A glutamate on one helix of the target sat at the centre of the binding site, within reach of all three CDR loops of a nanobody. The target was a ribonuclease H1 N-terminal domain-containing protein from Helotiales. All structures and outcomes here came from a structural model, so they are plausible predictions that no experiment has checked.

Target: MAKKNYYAVLCGYIAPAICTSWGIAQPLVSGYSGSVYKGFKTLDEAIEFMEAEGHLNHLFFRGSEEGERAPAKGDPRYFAVANGEHVGIYDYYESGAQNEIKNYSHACHKAFRSRHEAEGFIKEYQTTAELVVSSRQDEDNARTLDVLMGGLRLE

Starting nanobody: EVQLVESGGGLVQPGGSLRLSCAASGFDFSFYSMSWVRQAPGKGLEWIGRISPTGNTRYNPSLKSLVTISRDNSKNTLYLQMNSLRAEDTATYYCARRDNVWTITYYWGQGTTVTVSS

Predicted starting complex, target first:
């Protein structure tokens, strides 16, 4: 069973873009008012969609999920929580990964056949999310003070 | 529970070098960007820089030539190398981790004090 590994992001925090991983696409669209994106099974389909929408030039983010197959029955499973109460990798969903994403706004998670793939998913999410935060802060020009004002100790 | 413990501070002469360490526990260090921040006596907080989970760094432009941030994910340890130290570098140095990449809330260490004096 082929899975959708190619995401055409027409509207999002960074757009227009094609992403080859949900760990990259999700932080570009989740929480963005008016986001527009679509998933495809092949890169050619995503490119054709972008061209049909008038985007001959777009960003391209290649992630670790490209060409991966989802775990089937009997495969080992690693549940990656890239955004949730606690970020991490779990061997089981119930009483594990589920607890970290349940009722968590904009949670991001996916199952993989190997720990290496799960690690890559989390790292690419964190990297992409940081890029989004940086691009937004450049527009506000308040990043240094925002970083220092959050949970910082005040004397 | 998230814990960050800085060490390596002390008295150093102008022009000297110092490496600070931050031991992390209570979370999967390898997945988080880590930051260094300092506070000179009587001054506000000053951001030094940040290092991504994969080792990419970004620095405060005013400090870029003086500092190097590195990490050893196998030891859950963050490092700050400082060179050519000046009296104005006297401060308490903190390592920090964002609560979440999307928020401005941070976990902080207790800090380690560096004094640059003759």
């Amino acid at each position: 069973m082929a899975k959708k590994n190619y995401y055409a992001v027409l509207c999002g925090y960074i757009a227009p873009a094609i992403c080859t991983s949900w760990g990259i696409a999700q932080p570009l669209v989740s929480g963005y008012s008016g986001s527009v994106y679509k998933g495809f099974k092949t890169l050619d389909e995503a490119i054709e969609f972008m061209e049909a929408e008038g985007h001959l030039n777009h960003l391209f983010f290649r992630g670790s999920e490209e060409g991966e197959r989802a775990p089937a029955k009997g495969d080992p499973r690693y549940f990656a929580v890239a955004n949730g109460e606690h970020v991490g990798i779990y061997d089981y969903y119930e009483s594990g990964a589920q607890n970290e994403i349940k009722n968590y706004s904009h949670a991001c998670h996916k199952a993989f056949r190997s720990r290496h793939e799960a690690e890559g998913f989390i790292k690419e999410y964190q990297t992409t999310a940081e890029l989004v935060v940086s691009s937004r802060q450049d527009e506000d020009n308040a990043r240094t003070l925002d970083v220092l004002m959050g949970g910082l100790r005040l004397e | 529970e998230v814990q960050l413990v800085e060490s390596g501070g002390g008295l150093v002469q102008p022009g000297g070098s110092l490496r600070l360490s931050c031991a992390a526990s209570g979370f999967d260090f390898s997945f988080y960007s880590m930051s260094w921040v300092r506070q000179a006596p009587g001054k506000g907080l000053e951001w030094i820089g940040r290092i991504s989970p994969t080792g990419n760094t970004r620095y405060n432009p005013s400090l870029k030539s003086l500092v190097t941030i590195s990490r050893d994910n196998s030891k859950n340890t963050l490092y700050l190398q400082m060179n050519s130290l000046r009296a104005e570098d006297t401060a308490t140095y903190y390592c920090a981790r964002r609560d979440n990449v999307w928020t401005i809330t941070y976990y902080w260490g207790q800090g380690t004090t560096v004094t640059v004096s003759s």

With each chain numbered sequentially rather than by an antibody scheme, that glutamate was Glu130, met by the binder's Ser33, Arg50 and Val101. In CDR1, the binder's Phe31 lay against the target's Val87, Gly88, Ile89, Glu119, Ile122 and Lys123. In CDR3, Trp102 rested on the target's Pro27, Ala129, Val132 and Val133 and hydrogen-bonded to Tyr125, while the binder's Asn100 hydrogen-bonded to the target's Asn83 and Tyr104. Each mutant was made from, and compared with, the best design so far, the incumbent.

The first mutant, F31W with V101W, underperformed the start by a wide margin in silico. Phe31 had occupied its strand-and-helix pocket and Val101 had lain against the target's Ala129 and Glu130, but now the binder could not be placed reliably. Either tryptophan may have been too bulky.

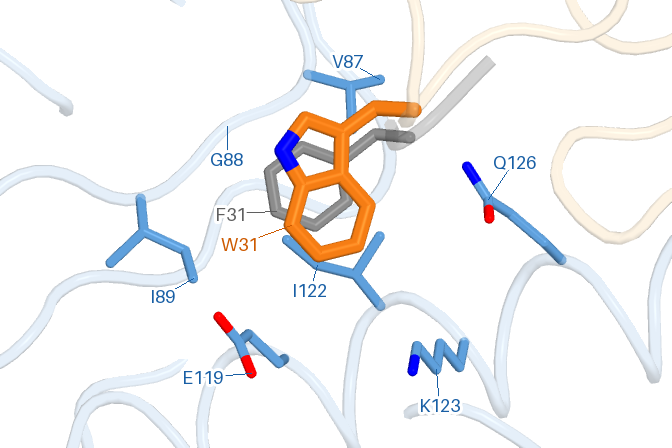
F31W is shown with the old side chain gray, the new one orange, and target residues including Val87, Ile89 and Ile122 blue. Here and below, any dashes link polar atoms that lie close in one sampled model; a bond that most other predictions lack is treated as absent in the text.

For W102F with Y106F, the predicted effect was strongly negative, and no dependable pose emerged. Phenylalanine lacks the ring NH that could bond to the target's Tyr125. The binder's Tyr106 had only grazed the target's Gly151, making W102F the likelier cause.

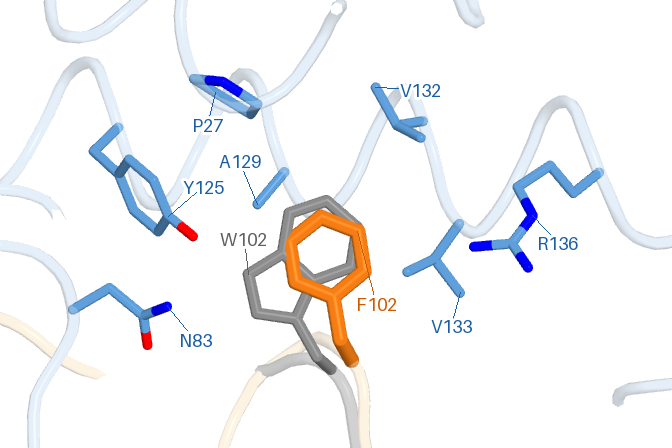
W102F is shown among the target's Pro27, Tyr125, Ala129 and Val133.

F31I with W102N was predicted to weaken binding greatly. Two well-packed aromatic rings gave way to a branched aliphatic chain and a small amide, and the model found no convincing complex. Lost nonpolar surface was a likely reason.

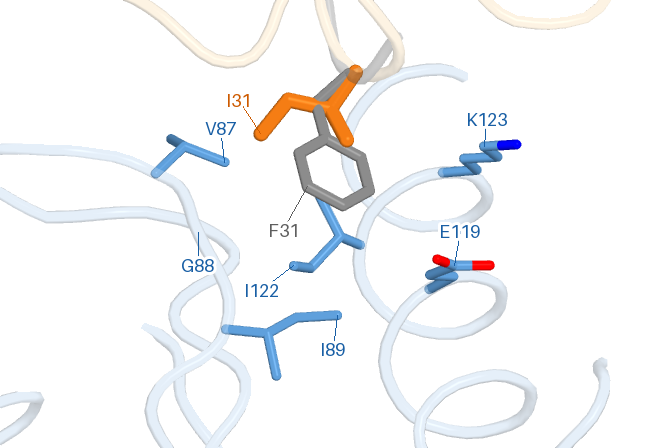
F31I, laid onto the earlier design's pose, is shown beside the target's Val87, Ile89 and Ile122.

D99K with I104R, both in CDR3, outperformed the start in silico and became the incumbent. Position 99 had no stable contact before or after. Ile104 had skimmed the target's Val147 and Gly150, whereas Arg104 brushed Asp138, Glu139 and Thr144. The target's Asp140 also gained packing from the binder's Trp47 and a salt bridge from Arg50. A more positive loop plausibly suited this acidic stretch, though neither change was tested alone.

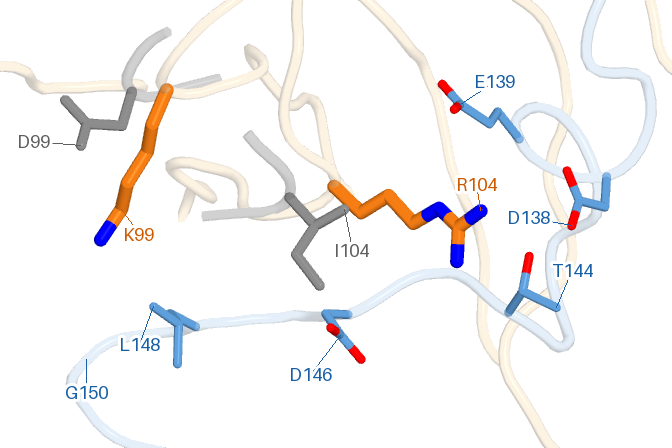
I104R and D99K are shown with the target's Asp138, Glu139 and Thr144.

W102Y with Y106F had a large negative predicted effect. In the incumbent, Trp102 both leaned on and bonded to the target's Tyr125, and Tyr106 touched the target's Leu145; the mutant had no trustworthy pose. Tyrosine can donate a hydrogen bond, but probably could not reproduce the indole's shape.

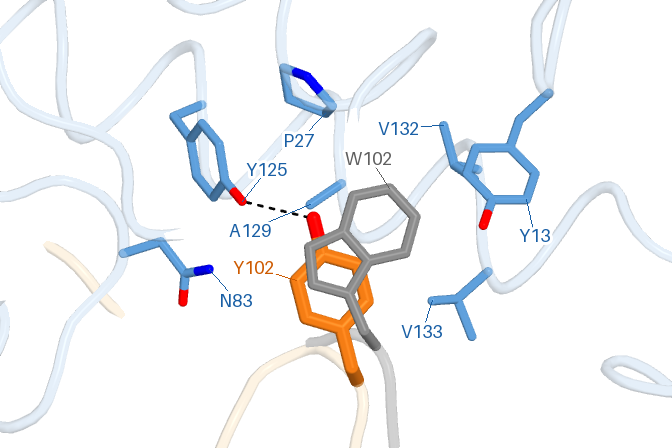
W102Y is shown with the target's Pro27, Tyr125 and Val132.

Combining F31M with N100V was predicted to weaken binding sharply, and left the binder's placement uncertain. Valine could not make Asn100's side-chain hydrogen bonds to the target's Asn83 and Tyr104, and methionine replaced a rigid ring with a flexible chain. Either loss could have mattered.

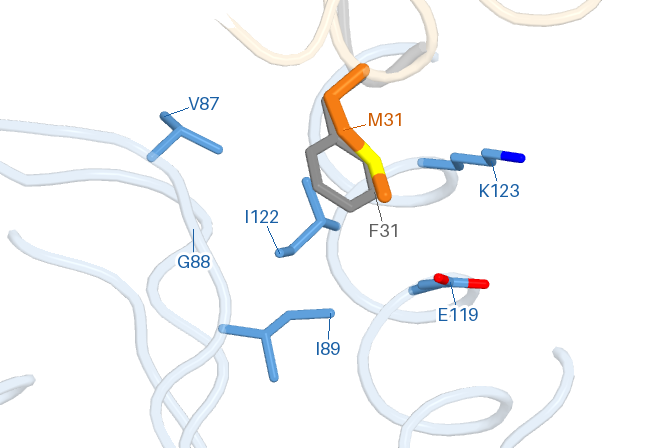
F31M is shown near the target's Ile89, Glu119 and Ile122.

The mutant carrying P53T and V101N fell far below the incumbent in silico. Position 53 in CDR2 stayed in light contact. Asn101 kept valine's contact with the target's Ala129 but traded Glu130 packing for a hydrogen bond to Gln126. The binder moved and Asn100 lost the target's Asn83, suggesting that the new bond came at its neighbours' expense.

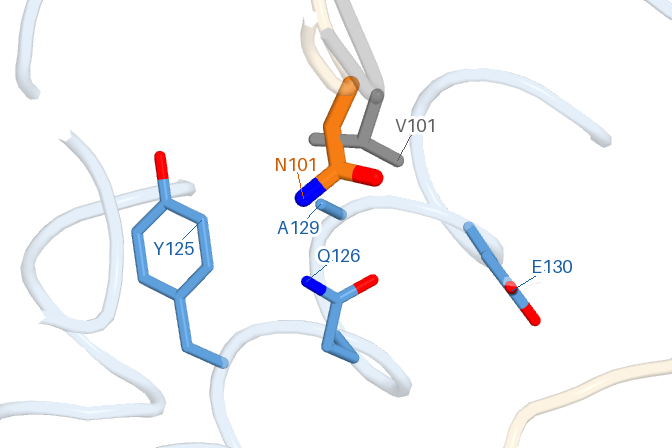
V101N is shown with the target's Tyr125, Gln126, Ala129 and Glu130.

With F31L and R104P, the predicted effect was negative. Leu31 still met the target's helical Glu119, Ile122 and Lys123 but no longer reached Val87, Gly88 or Ile89. Pro104 settled against the target's Leu148, and Arg50 lost its bridge to the target's Asp140. A partly filled pocket and a lost charge probably both contributed.

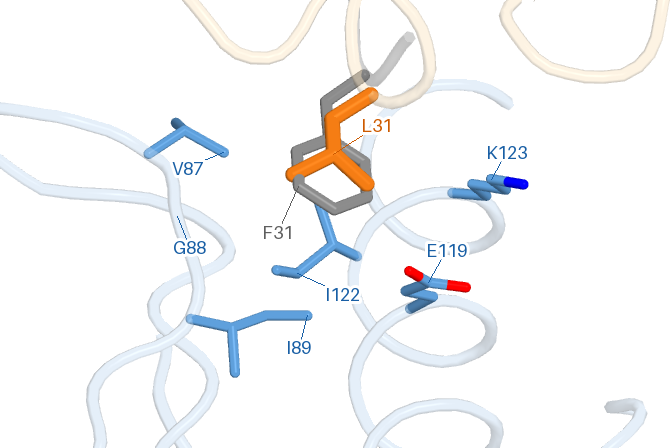
F31L is shown among the target's Val87, Ile89, Ile122 and Lys123.

W102F with T105I underperformed badly in silico. Phe102 retained the target's Ala129 and Val133 but gave up Pro27, Tyr125 and Val132, and Asn100 lost its bond to the target's Asn83. New contacts from Ile105 to the target's Leu152 and from Arg104 to its Gln137 apparently could not compensate.

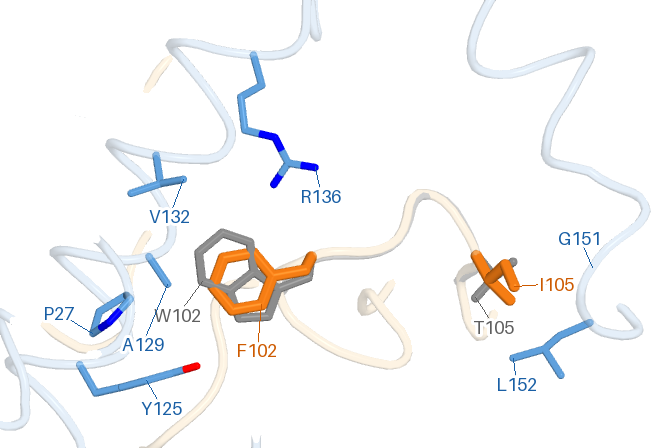
W102F and T105I are shown with the target's Tyr125, Ala129 and Leu152.

F31S with T105R was predicted to weaken binding severely, with no reliable pose to inspect. Thr105 had only skirted the target's Leu148, so suspicion fell mainly on serine, which is small and polar for the pocket Phe31 had filled.

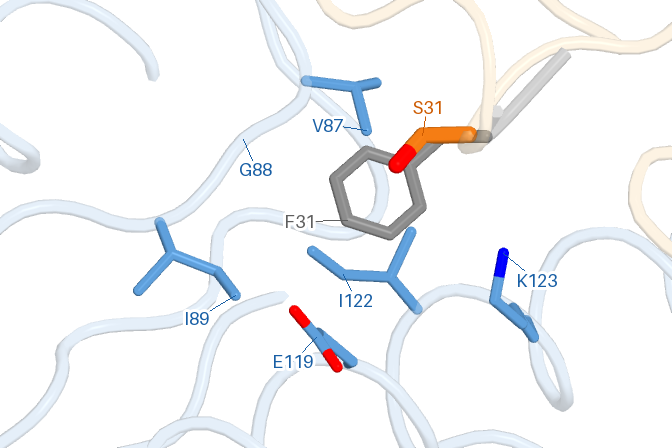
F31S is shown near the target's Val87, Ile89 and Ile122.

S33R with K99V underperformed in silico. Arg33 replaced serine's hydrogen bond to the target's Glu130 with salt bridges to Glu130 and Glu139, while Val99 hardly reached the target. The binder shifted, however, losing the bridge from Arg50 to Glu130 and the bond from Asn100 to the target's Asn83. The new arginine seemed to displace the one already there.

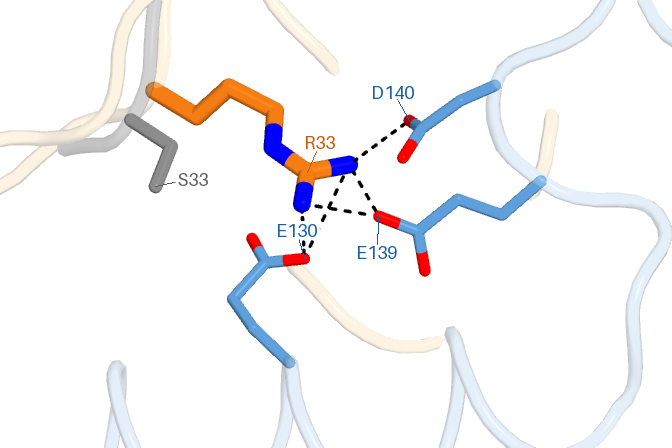
S33R is shown with the target's Glu130, Glu139 and Asp140.

The predicted effect of S30T with F31R was heavily negative. Thr30 lost serine's faint touch on the target's Lys123. Arg31 formed a salt bridge with the target's Glu119 and a backbone hydrogen bond to Gln126, but abandoned Ile89, Ile122 and Lys123. The pose moved, and Asn100 again lost the target's Asn83. Charge pairing appeared a poor substitute for ring packing.

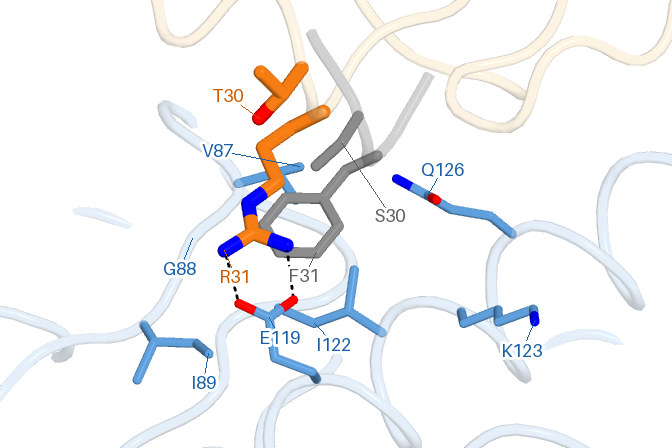
F31R and S30T are shown with the target's Val87, Glu119 and Gln126.

S52N with T54I, both in CDR2, was predicted to strengthen binding, and this mutant became the incumbent. Asn52 lightly touched the target's Thr127 as well as the Glu130 that serine had grazed. Position 54 had no persistent contact in either design, while Phe31 lost the target's Gly88 and Tyr32 lost its Val87. The contacts did not explain the gain.

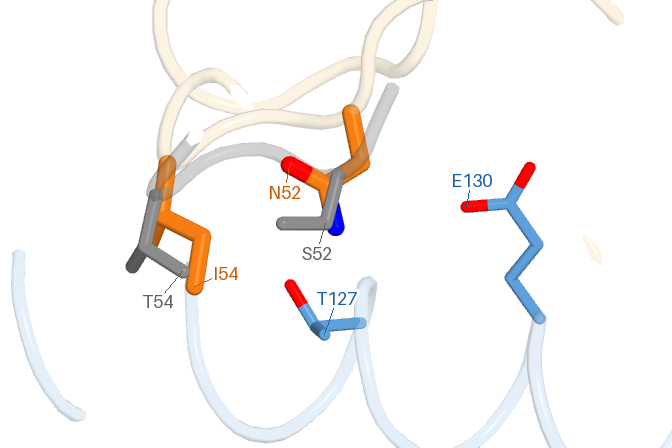
S52N and T54I are shown beside the target's Thr127 and Glu130.

F31S with R58V greatly underperformed the new incumbent in silico. Ser31 met only the target's Gln126, leaving Ile89, Glu119, Ile122 and Lys123. Val58 lost arginine's glancing contacts with the target's Ser134 and Asp138, and Arg50 let go of Glu130. The emptied pocket and broken salt bridge were the probable costs.

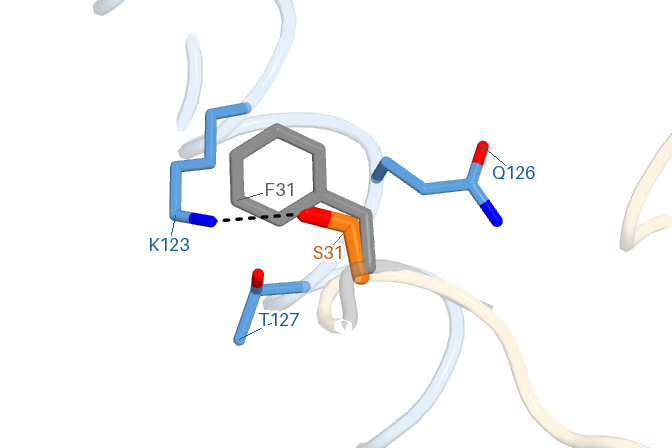
F31S, with the old binder laid onto the new pose, is shown near the target's Lys123, Gln126 and Thr127.

For P53V with R58W the predicted effect was positive, and both changes were kept. Pro53 had rested on the target's Lys123; Val53 reached Gln126 too, while Trp58 made no lasting contact. Phe31 regained the target's Gly88, and Tyr32 returned to the target's Val87, also bonding to its backbone. Arg50 stopped packing against Glu130 but kept the salt bridge. Valine may have seated CDR1 and CDR2 better, although its share could not be separated from that of R58W.

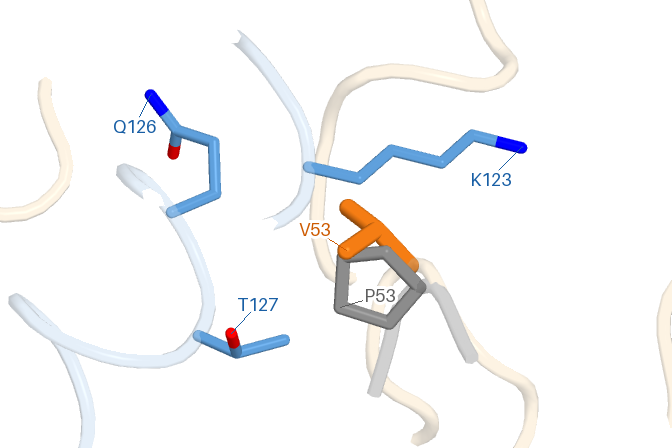
P53V is shown with the target's Lys123, Gln126 and Thr127.

That mutant was the best overall. It carried S52N, P53V, T54I, R58W, D99K and I104R, and far outperformed the start in silico. Its interface was modelled with confidence, and Ile54 now lay against the target's Thr127.

Final nanobody: EVQLVESGGGLVQPGGSLRLSCAASGFDFSFYSMSWVRQAPGKGLEWIGRINVIGNTWYNPSLKSLVTISRDNSKNTLYLQMNSLRAEDTATYYCARRKNVWTRTYYWGQGTTVTVSS

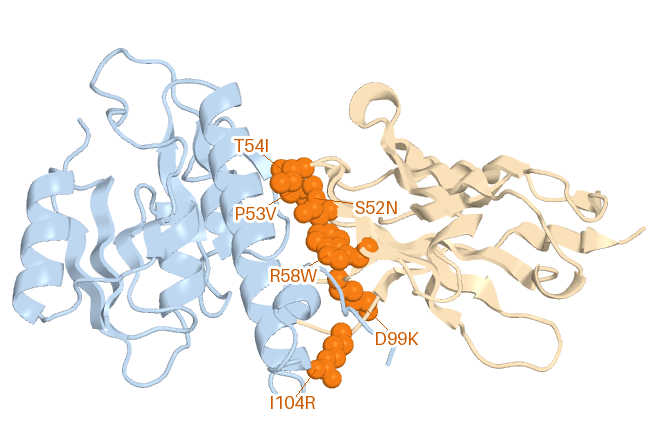
The final complex is shown with the target pale blue, the binder pale orange, and side chains that differ from the start as orange spheres.

The predictions favored a binder with two aromatic anchors: phenylalanine at 31, spanning the target's strand and helix around Ile89 and Ile122, and tryptophan at 102, covering the target's Pro27, Ala129, Val132 and Val133 while bonding to Tyr125. Between them, they favored small Ser33 and cationic Arg50 at the target's Glu130, compact nonpolar Val101, and the amide of Asn100 at the target's Asn83 and Tyr104. Because changes came in pairs, these preferences remained inferences.

Predicted gains came around this core, with aliphatic side chains at binder positions 53 and 54 and a more positive CDR3 near the target's Asp138 to Asp140. The changes to avoid were replacing either anchor, even with another aromatic, adding a second arginine at Glu130, and gaining a polar contact at the price of pulling the binder's Asn100 off the target's Asn83.